Side-chain replacements in a nanobody against a bacterial endonuclease

The target was a bacterial endonuclease: MYFAYVLKNKNSGKYYHGHTDNLARRLFEHNEEKRHYAGVRGPWEIVYYEEFSTRSEAMEREKFFKGGSGREFLKNILNK

The starting nanobody, numbered sequentially along its chain, was: QVQLQESGGGLVQAGGSLRLSCAASGNTSSIISMGWYRQAPGKEREFVASIWNSGFIEYADSVKGRFTISRDNAKNTVYLQMNSLKPEDTAVYYCAVLAYTYGPRPVLELYWGQGTQVTVSS

Here is the predicted structure of the unmutated complex.
Amino acid sequence: MYFAYVLKNKNSGKYYHGHTDNLARRLFEHNEEKRHYAGVRGPWEIVYYEEFSTRSEAMEREKFFKGGSGREFLKNILNK
Amino acid sequence: QVQLQESGGGLVQAGGSLRLSCAASGNTSSIISMGWYRQAPGKEREFVASIWNSGFIEYADSVKGRFTISRDNAKNTVYLQMNSLKPEDTAVYYCAVLAYTYGPRPVLELYWGQGTQVTVSS
């Protein structure tokens, strides 16, 4: 089982897009500040995710989120 | 929103076994994954095992074949059966759950228990 996910930084409001095989472990890793994404440290929260059977599907969905159409899609679902 | 209570830690000889429990209370329907992490003295906290509502399970490589995670959905309790314990398994073990926050725009966050000490003597 694989996931494409969207994080939001609780302090800065900055977004991060990724994929993983374990959402809980990955969120833990982001919050432990081992990853210095764009100079922004945790805490992070998962604001959206989707499940996939294959890693390739999750990677393609992550790519979609990072593009213009994906950003519009996310804007609509997160602002409901 | 979710409260976690660990139990089952203690002192054990190398080669021995312990069973940890973590009972969740409060908004337990918001939980999508339960798991265990550990922190040895002077080290960073690390992933040990997780179990999803779907039944999907992951283990850290260092514990595969020795530790077994399981869940009792009726009790909202996750267990960690630790067999063939080694001195390097000595750590504070933390229960963690991935659960939705309460409110108009729920998001997923990690919620942590207080930790329970496991000490494995040679």

All structures and outcomes here were computed, and no affinity was measured.

Design 1 made L108I+E109P in the binder's CDR3. L108 lay against target I46 and Y49 and shared a backbone hydrogen bond with I46, while E109 formed a salt bridge with target K10 but sat near the like charge of target E45. Predicted affinity decreased sharply, and the starting nanobody remained the baseline. No reliable binding pose emerged. A β-branched residue followed by proline may have distorted the paired backbone.

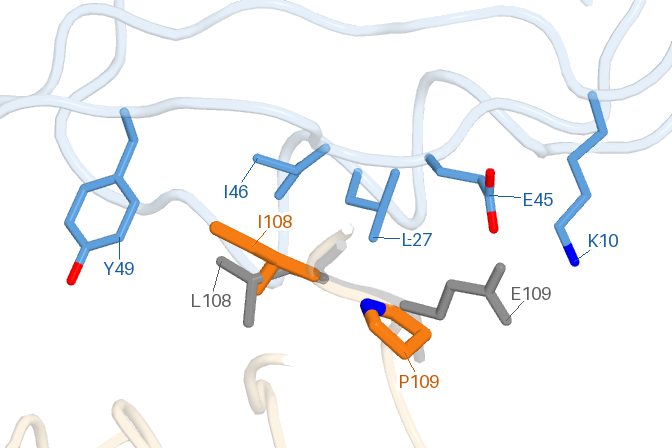
L108I+E109P near target K10, E45, I46 and Y49, with old side chains gray, new ones orange and target residues blue. Dashes in these pictures mark polar contacts in a single prediction; only those that persist from model to model count as bonds in the text.

Design 2 combined E58I+E109Q. In CDR2, E58 hydrogen-bonded to target N22 and paired with target R25, but lay near the acidic target D21, much as binder E109 lay near target E45. The modelled interface improved, and this design became the baseline. I58 rested against target N22, and Q109 hydrogen-bonded to target E45. Binder Y37 and F56 gained contacts with target R25 and M1, respectively, although binder S50 lost its hydrogen bond to target N22. Relief of charge repulsion, at either site or both, probably outweighed the lost salt bridges.

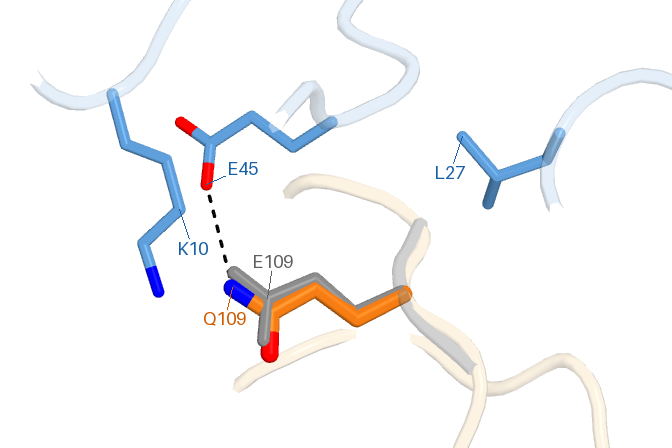
E109Q with target K10, L27 and E45.

Design 3 introduced L98S+L110Y in CDR3. Both leucines lay on a target helix, L98 against its L23 and A24, and L110 against its L27 and F28. Predicted binding was greatly reduced from the new baseline, and the nanobody could not be placed with confidence. Serine may have covered too little of this nonpolar surface, or tyrosine may have crowded it.

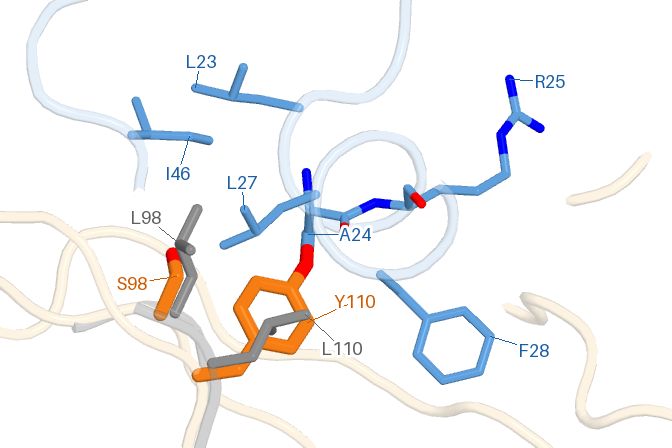
L98S+L110Y with target L23, A24, L27 and F28.

Design 4 changed only the leucine touching target L27 and F28, through L110F. The replacement was predicted to impair binding severely and gave no dependable pose. Since phenylalanine is also hydrophobic, the site probably selected for size and shape as well.

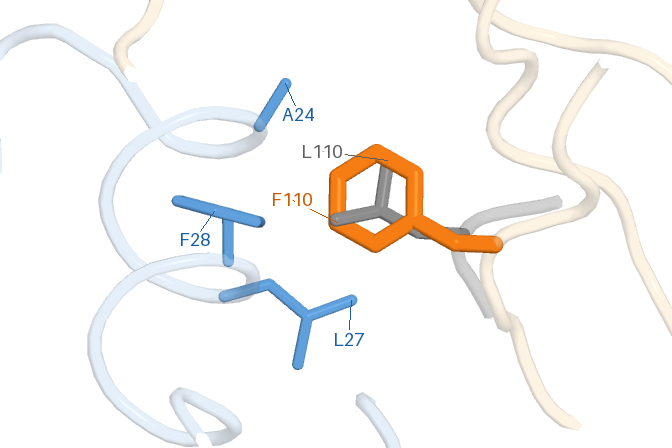
L110F beside target A24, L27 and F28.

In design 5, L98M+L110I exchanged both leucines on that target helix for nonpolar residues of similar size. The modelled interface deteriorated badly, leaving the binding geometry uncertain. Even a longer reach or a shifted branch point seemed poorly tolerated, though neither replacement could be blamed alone.

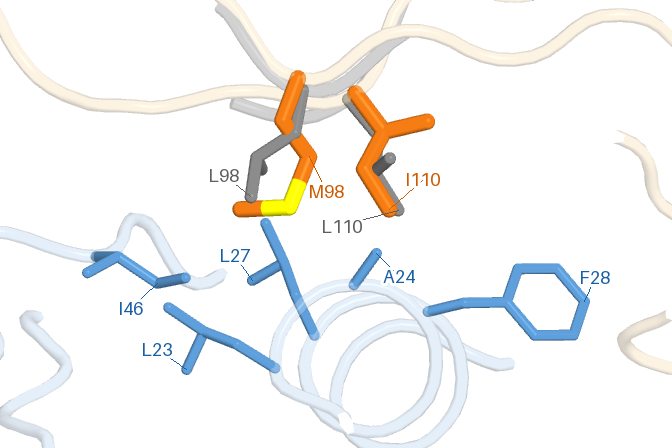
L98M+L110I with target L23, A24, L27, F28 and I46.

Design 6 carried W52I+V107Y. W52 in CDR2 contacted target F3 and L23, and V107 in CDR3 contacted target E45 and V47. Predicted affinity fell steeply. The pose shifted, placing I52 against target F3, Y49 and E51, leaving Y107 without a stable partner and breaking the bond between binder Q109 and target E45. The aromatic ring at binder position 52 may have helped hold the nanobody in register.

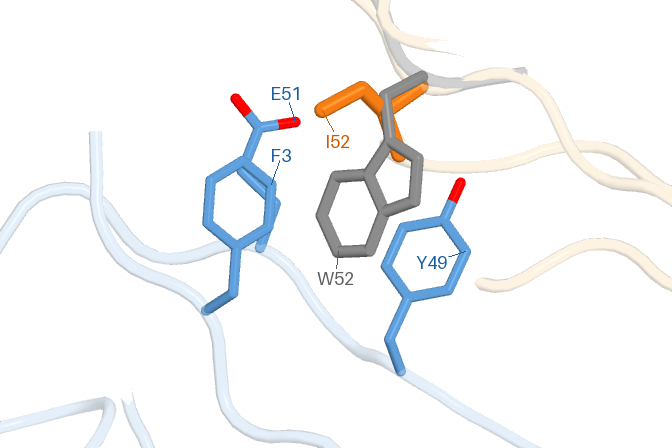
W52I with target F3, Y49 and E51, the old binder superimposed on the new pose.

Design 7 made Y100I+L108N in CDR3. Y100 only grazed target Y49, whereas L108 engaged the target strand at I46 through both backbone and side chain. The pair was expected to hurt binding greatly, and no trustworthy pose was found. Loss of the leucine's nonpolar packing was a plausible cause, although Y100 might also have supported the loop.

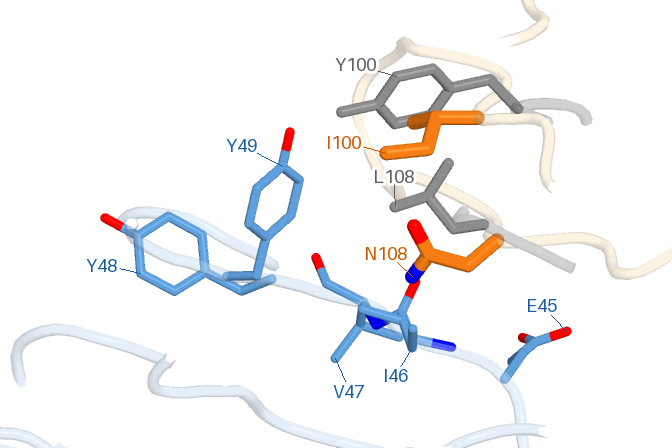
Y100I+L108N with target I46, V47 and Y49, the variant superimposed on the earlier pose.

Design 8, L110N, put a polar amide in place of the leucine against target L27 and F28. Predicted binding was reduced. N110 hydrogen-bonded to the backbone of target A24 but gave up the leucine's packing, and binder R105 lost target L78 and N79 while approaching the like charge of target K8. The new hydrogen bond apparently did not repay these losses.

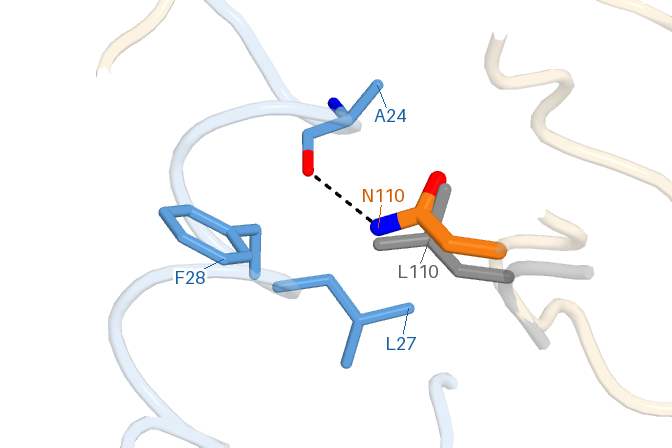
L110N with target A24, L27 and F28.

Design 9 applied L98T+L110Y to the leucines covering target L23, A24, L27 and F28. There was a large decrease in predicted affinity. With no reliable pose to inspect, the likely explanation was again a poor fit to the helix from one or both side chains.

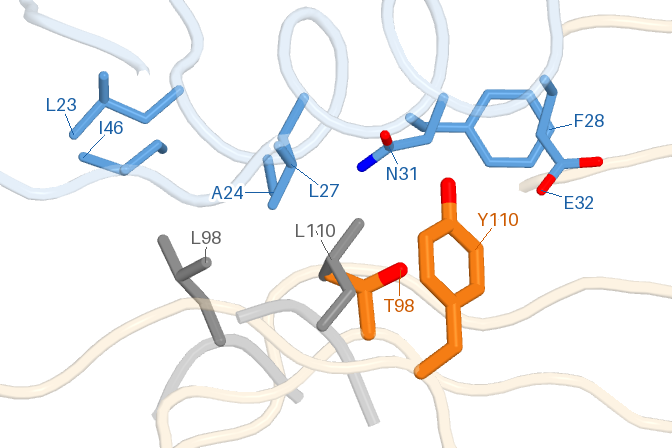
L98T+L110Y near target L23, A24, L27 and F28.

Design 10 paired L98F+R105H. L98 touched target L23 and A24, and R105 in CDR3 hydrogen-bonded to the backbone of target L78 and N79. The modelled interface deteriorated. F98 kept the leucine's partners and added target I46, but binder L110 traded target L27 for A24, and H105 only brushed target K80. Either the lost hydrogen bonds or the rearranged packing could have been responsible.

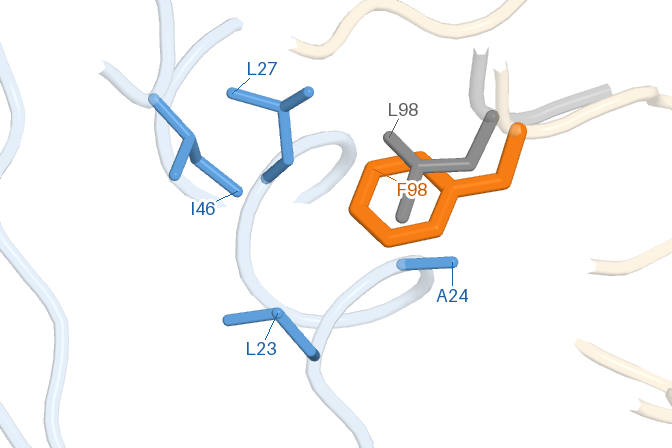
L98F with target L23, A24, L27 and I46.

In design 11, Q109K+L110Y replaced the glutamine bonded to target E45 and the leucine on target L27 and F28. It was predicted to impair binding heavily, and the complex could not be modelled confidently. Lysine might have complemented target E45, but any such benefit was probably overwhelmed by a bulky ring at binder position 110.

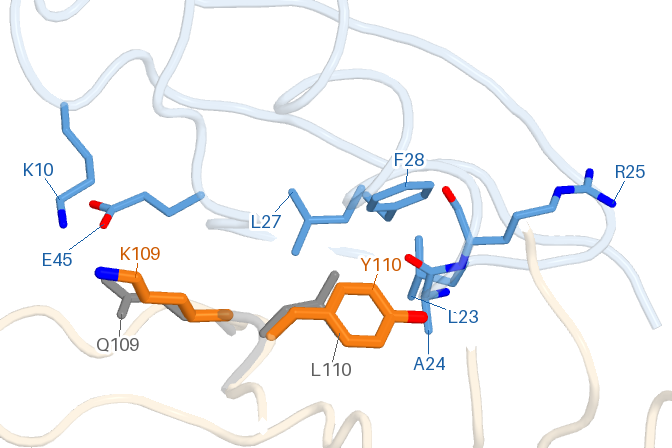
Q109K+L110Y with target K10, L27, F28 and E45, the variant superimposed on the earlier pose.

Design 12 made R105H+V107Y, where the arginine reached target L78 and N79 and the valine lay on target E45 and V47. Predicted affinity decreased. Y107 retained the valine's partners, while H105 made no lasting contact and binder Y37 lost its packing against target R25. Histidine may have been too short to substitute for arginine.

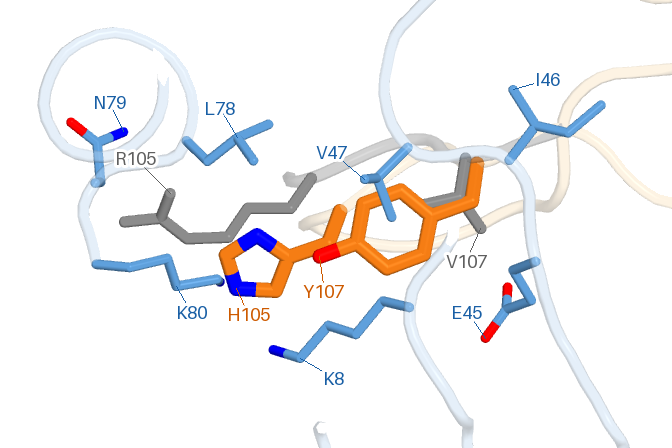
R105H+V107Y with target E45, V47, L78 and N79.

Design 13 made the single replacement W52Y at the tryptophan touching target F3 and L23. Predicted affinity increased, and W52Y joined the baseline. Y52 stayed against target F3 and formed hydrogen bonds to target N22 and the backbone of target L23 and A24, although binder Y37 no longer packed against target R25. Backbone amides at the start of a helix lack partners within it, so tyrosine probably helped by capping them while preserving an aromatic contact.

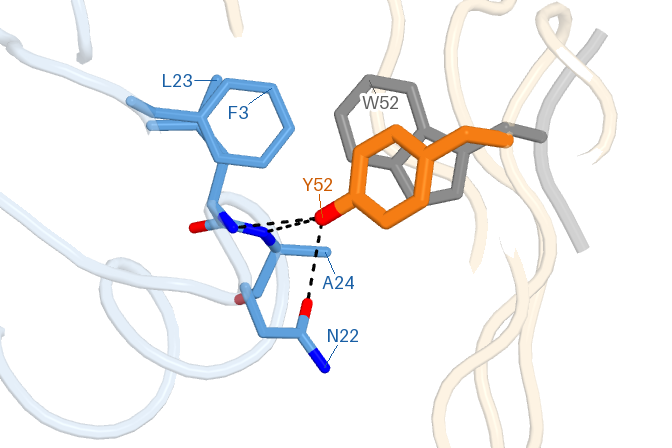
W52Y with target F3, N22, L23 and A24.

Design 14 introduced S33R+V107Y. S33 in CDR1 made only glancing contact with target A24, and V107 still lay on target E45 and V47. Predicted binding was far weaker than for the baseline. The nanobody adopted a different pose, with R33 at target N76 and K80 and Y107 at target R61. The long arginine may not have fitted beside the helix.

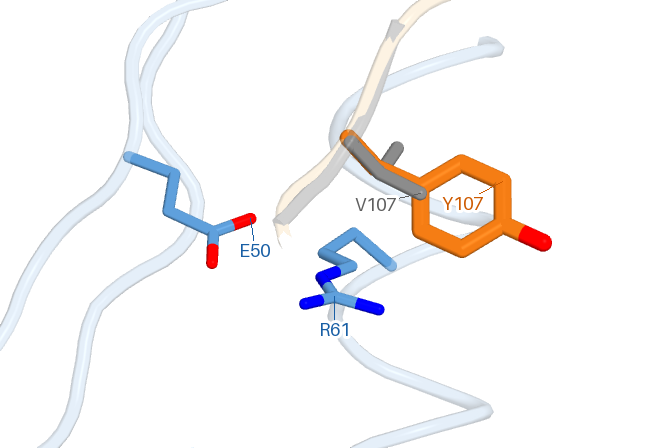
V107Y with target E50 and R61, the old binder superimposed on the new pose.

Design 15, S33N+L98H, altered the same serine together with the leucine on target L23 and A24. The modelled interface deteriorated greatly, and no convincing pose remained. Histidine may have been too polar for this patch, or asparagine too large for the space beside it.

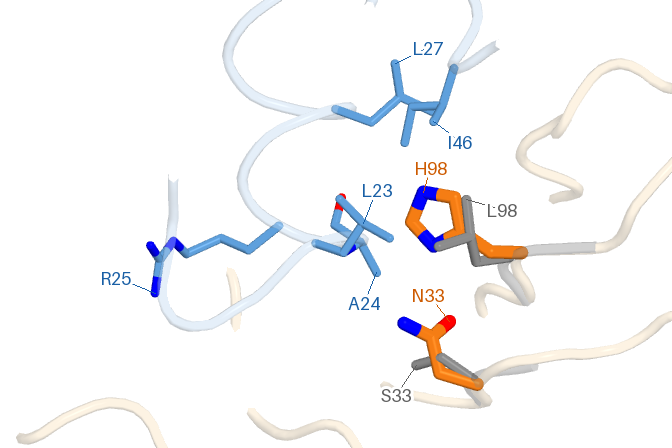
S33N+L98H with target L23, A24 and L27, the variant superimposed on the earlier pose.

Design 16 carried F56Y+V107Y. F56 in CDR2 touched target M1, and V107 touched target E45 and V47. Predicted binding was essentially unchanged, so the baseline stood. Y56 contacted target M1 and F3 and hydrogen-bonded to the backbone of target M1 and D21, while Y107 kept the valine's contacts. The new bonds may merely have replaced bonds to water. Tyrosine could evidently fit at binder position 107, suggesting that its earlier losses owed much to the accompanying replacements.

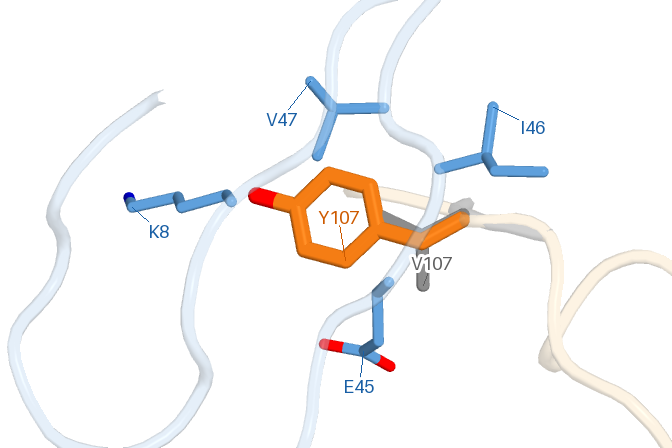
V107Y with target K8, E45, I46 and V47.

Design 17 made L98V+R105K. L98 sat on target L23 and A24, whereas R105 now only skimmed target L78 and N79. These replacements were expected to hurt binding severely and yielded no credible pose. Because the arginine's contact was already marginal, the shorter reach of valine seemed the likelier cause.

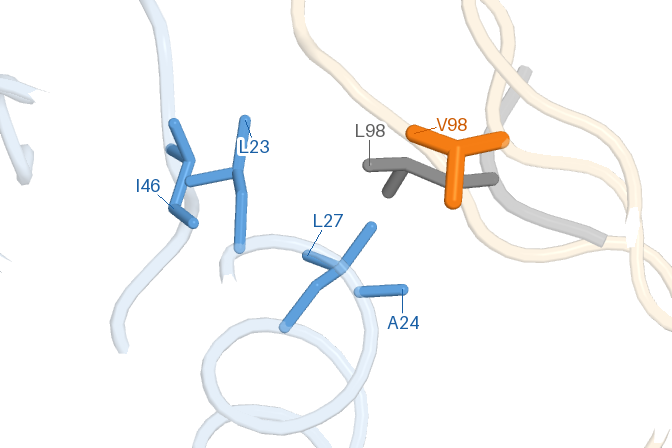
L98V with target L23, A24, L27 and I46.

Design 18 combined F56V+Q109D, changing the residues that touched target M1 and hydrogen-bonded to target E45. Predicted affinity stayed about level, and neither replacement was kept. V56 still touched target M1, and D109 formed a salt bridge with target K10 instead of the bond to E45. Binder Y52 gained packing against target M1 and N22, while binder I32 lost target Y49. Gains and losses appeared to cancel.

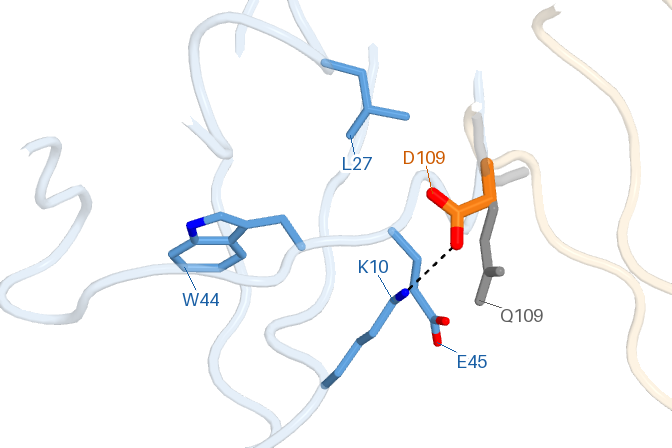
Q109D with target K10, L27, W44 and E45.

Design 19 made F56S+Q109I at the same partners of target M1 and E45. The pair was predicted to improve binding and was carried forward. S56 scarcely reached target M1, I109 lay against target E45, and binder Y52 gained packing against target N22. Isoleucine may have suited the nonpolar stem of the glutamate and favored an extended backbone, but its effect was not separated from that of serine.

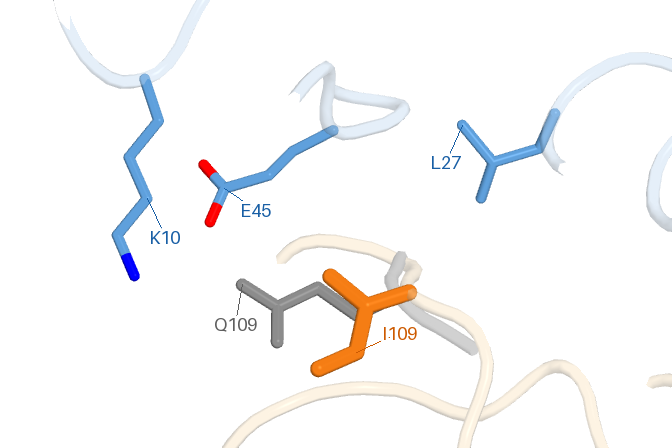
Q109I with target K10, L27 and E45.

Design 19 was the best overall. It differed from the start by W52Y+F56S+E58I+E109I, with greatly improved predicted binding and a confidently modelled interface. Its sequence was: QVQLQESGGGLVQAGGSLRLSCAASGNTSSIISMGWYRQAPGKEREFVASIYNSGSIIYADSVKGRFTISRDNAKNTVYLQMNSLKPEDTAVYYCAVLAYTYGPRPVLILYWGQGTQVTVSS

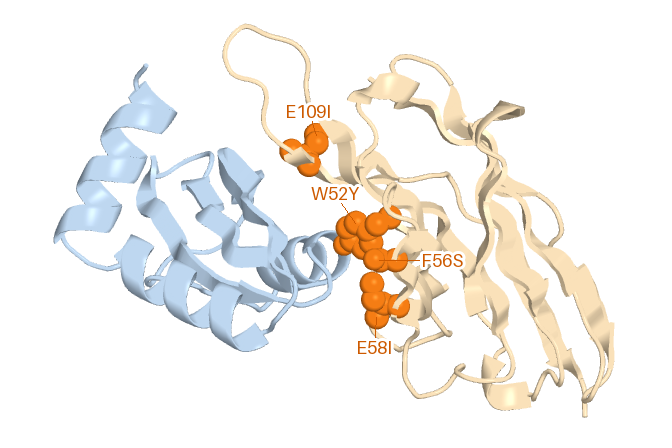
The final complex, with the target pale blue, the binder pale orange and side chains that differ from the start as orange spheres.

The predictions favored a binder that covered the target helix from L23 to F28 with closely fitting nonpolar side chains. Binder L98 and L110 were central, and every design that altered either fared worse. Framework Y37, R45 and W112 surrounded target F28, and framework F47 met target R25. On the neighboring target strand, binder L108 paired with the backbone of I46, and binder V107 covered E45 and V47, a role that tyrosine could also fill.

Around this core, the predictions favored tyrosine at binder position 52, combining a ring against target F3 with hydrogen bonds at the start of the helix. The best combination had isoleucine in place of glutamate at binder positions 58 and 109, both near target acids, while position 56 accepted large or small residues. The choices to avoid were aromatic or polar residues at binder position 110 and, on the less certain evidence of paired replacements, loss of leucine at 98 or 108, loss of the ring at 52, larger residues at 33, histidine at 105 and proline at 109.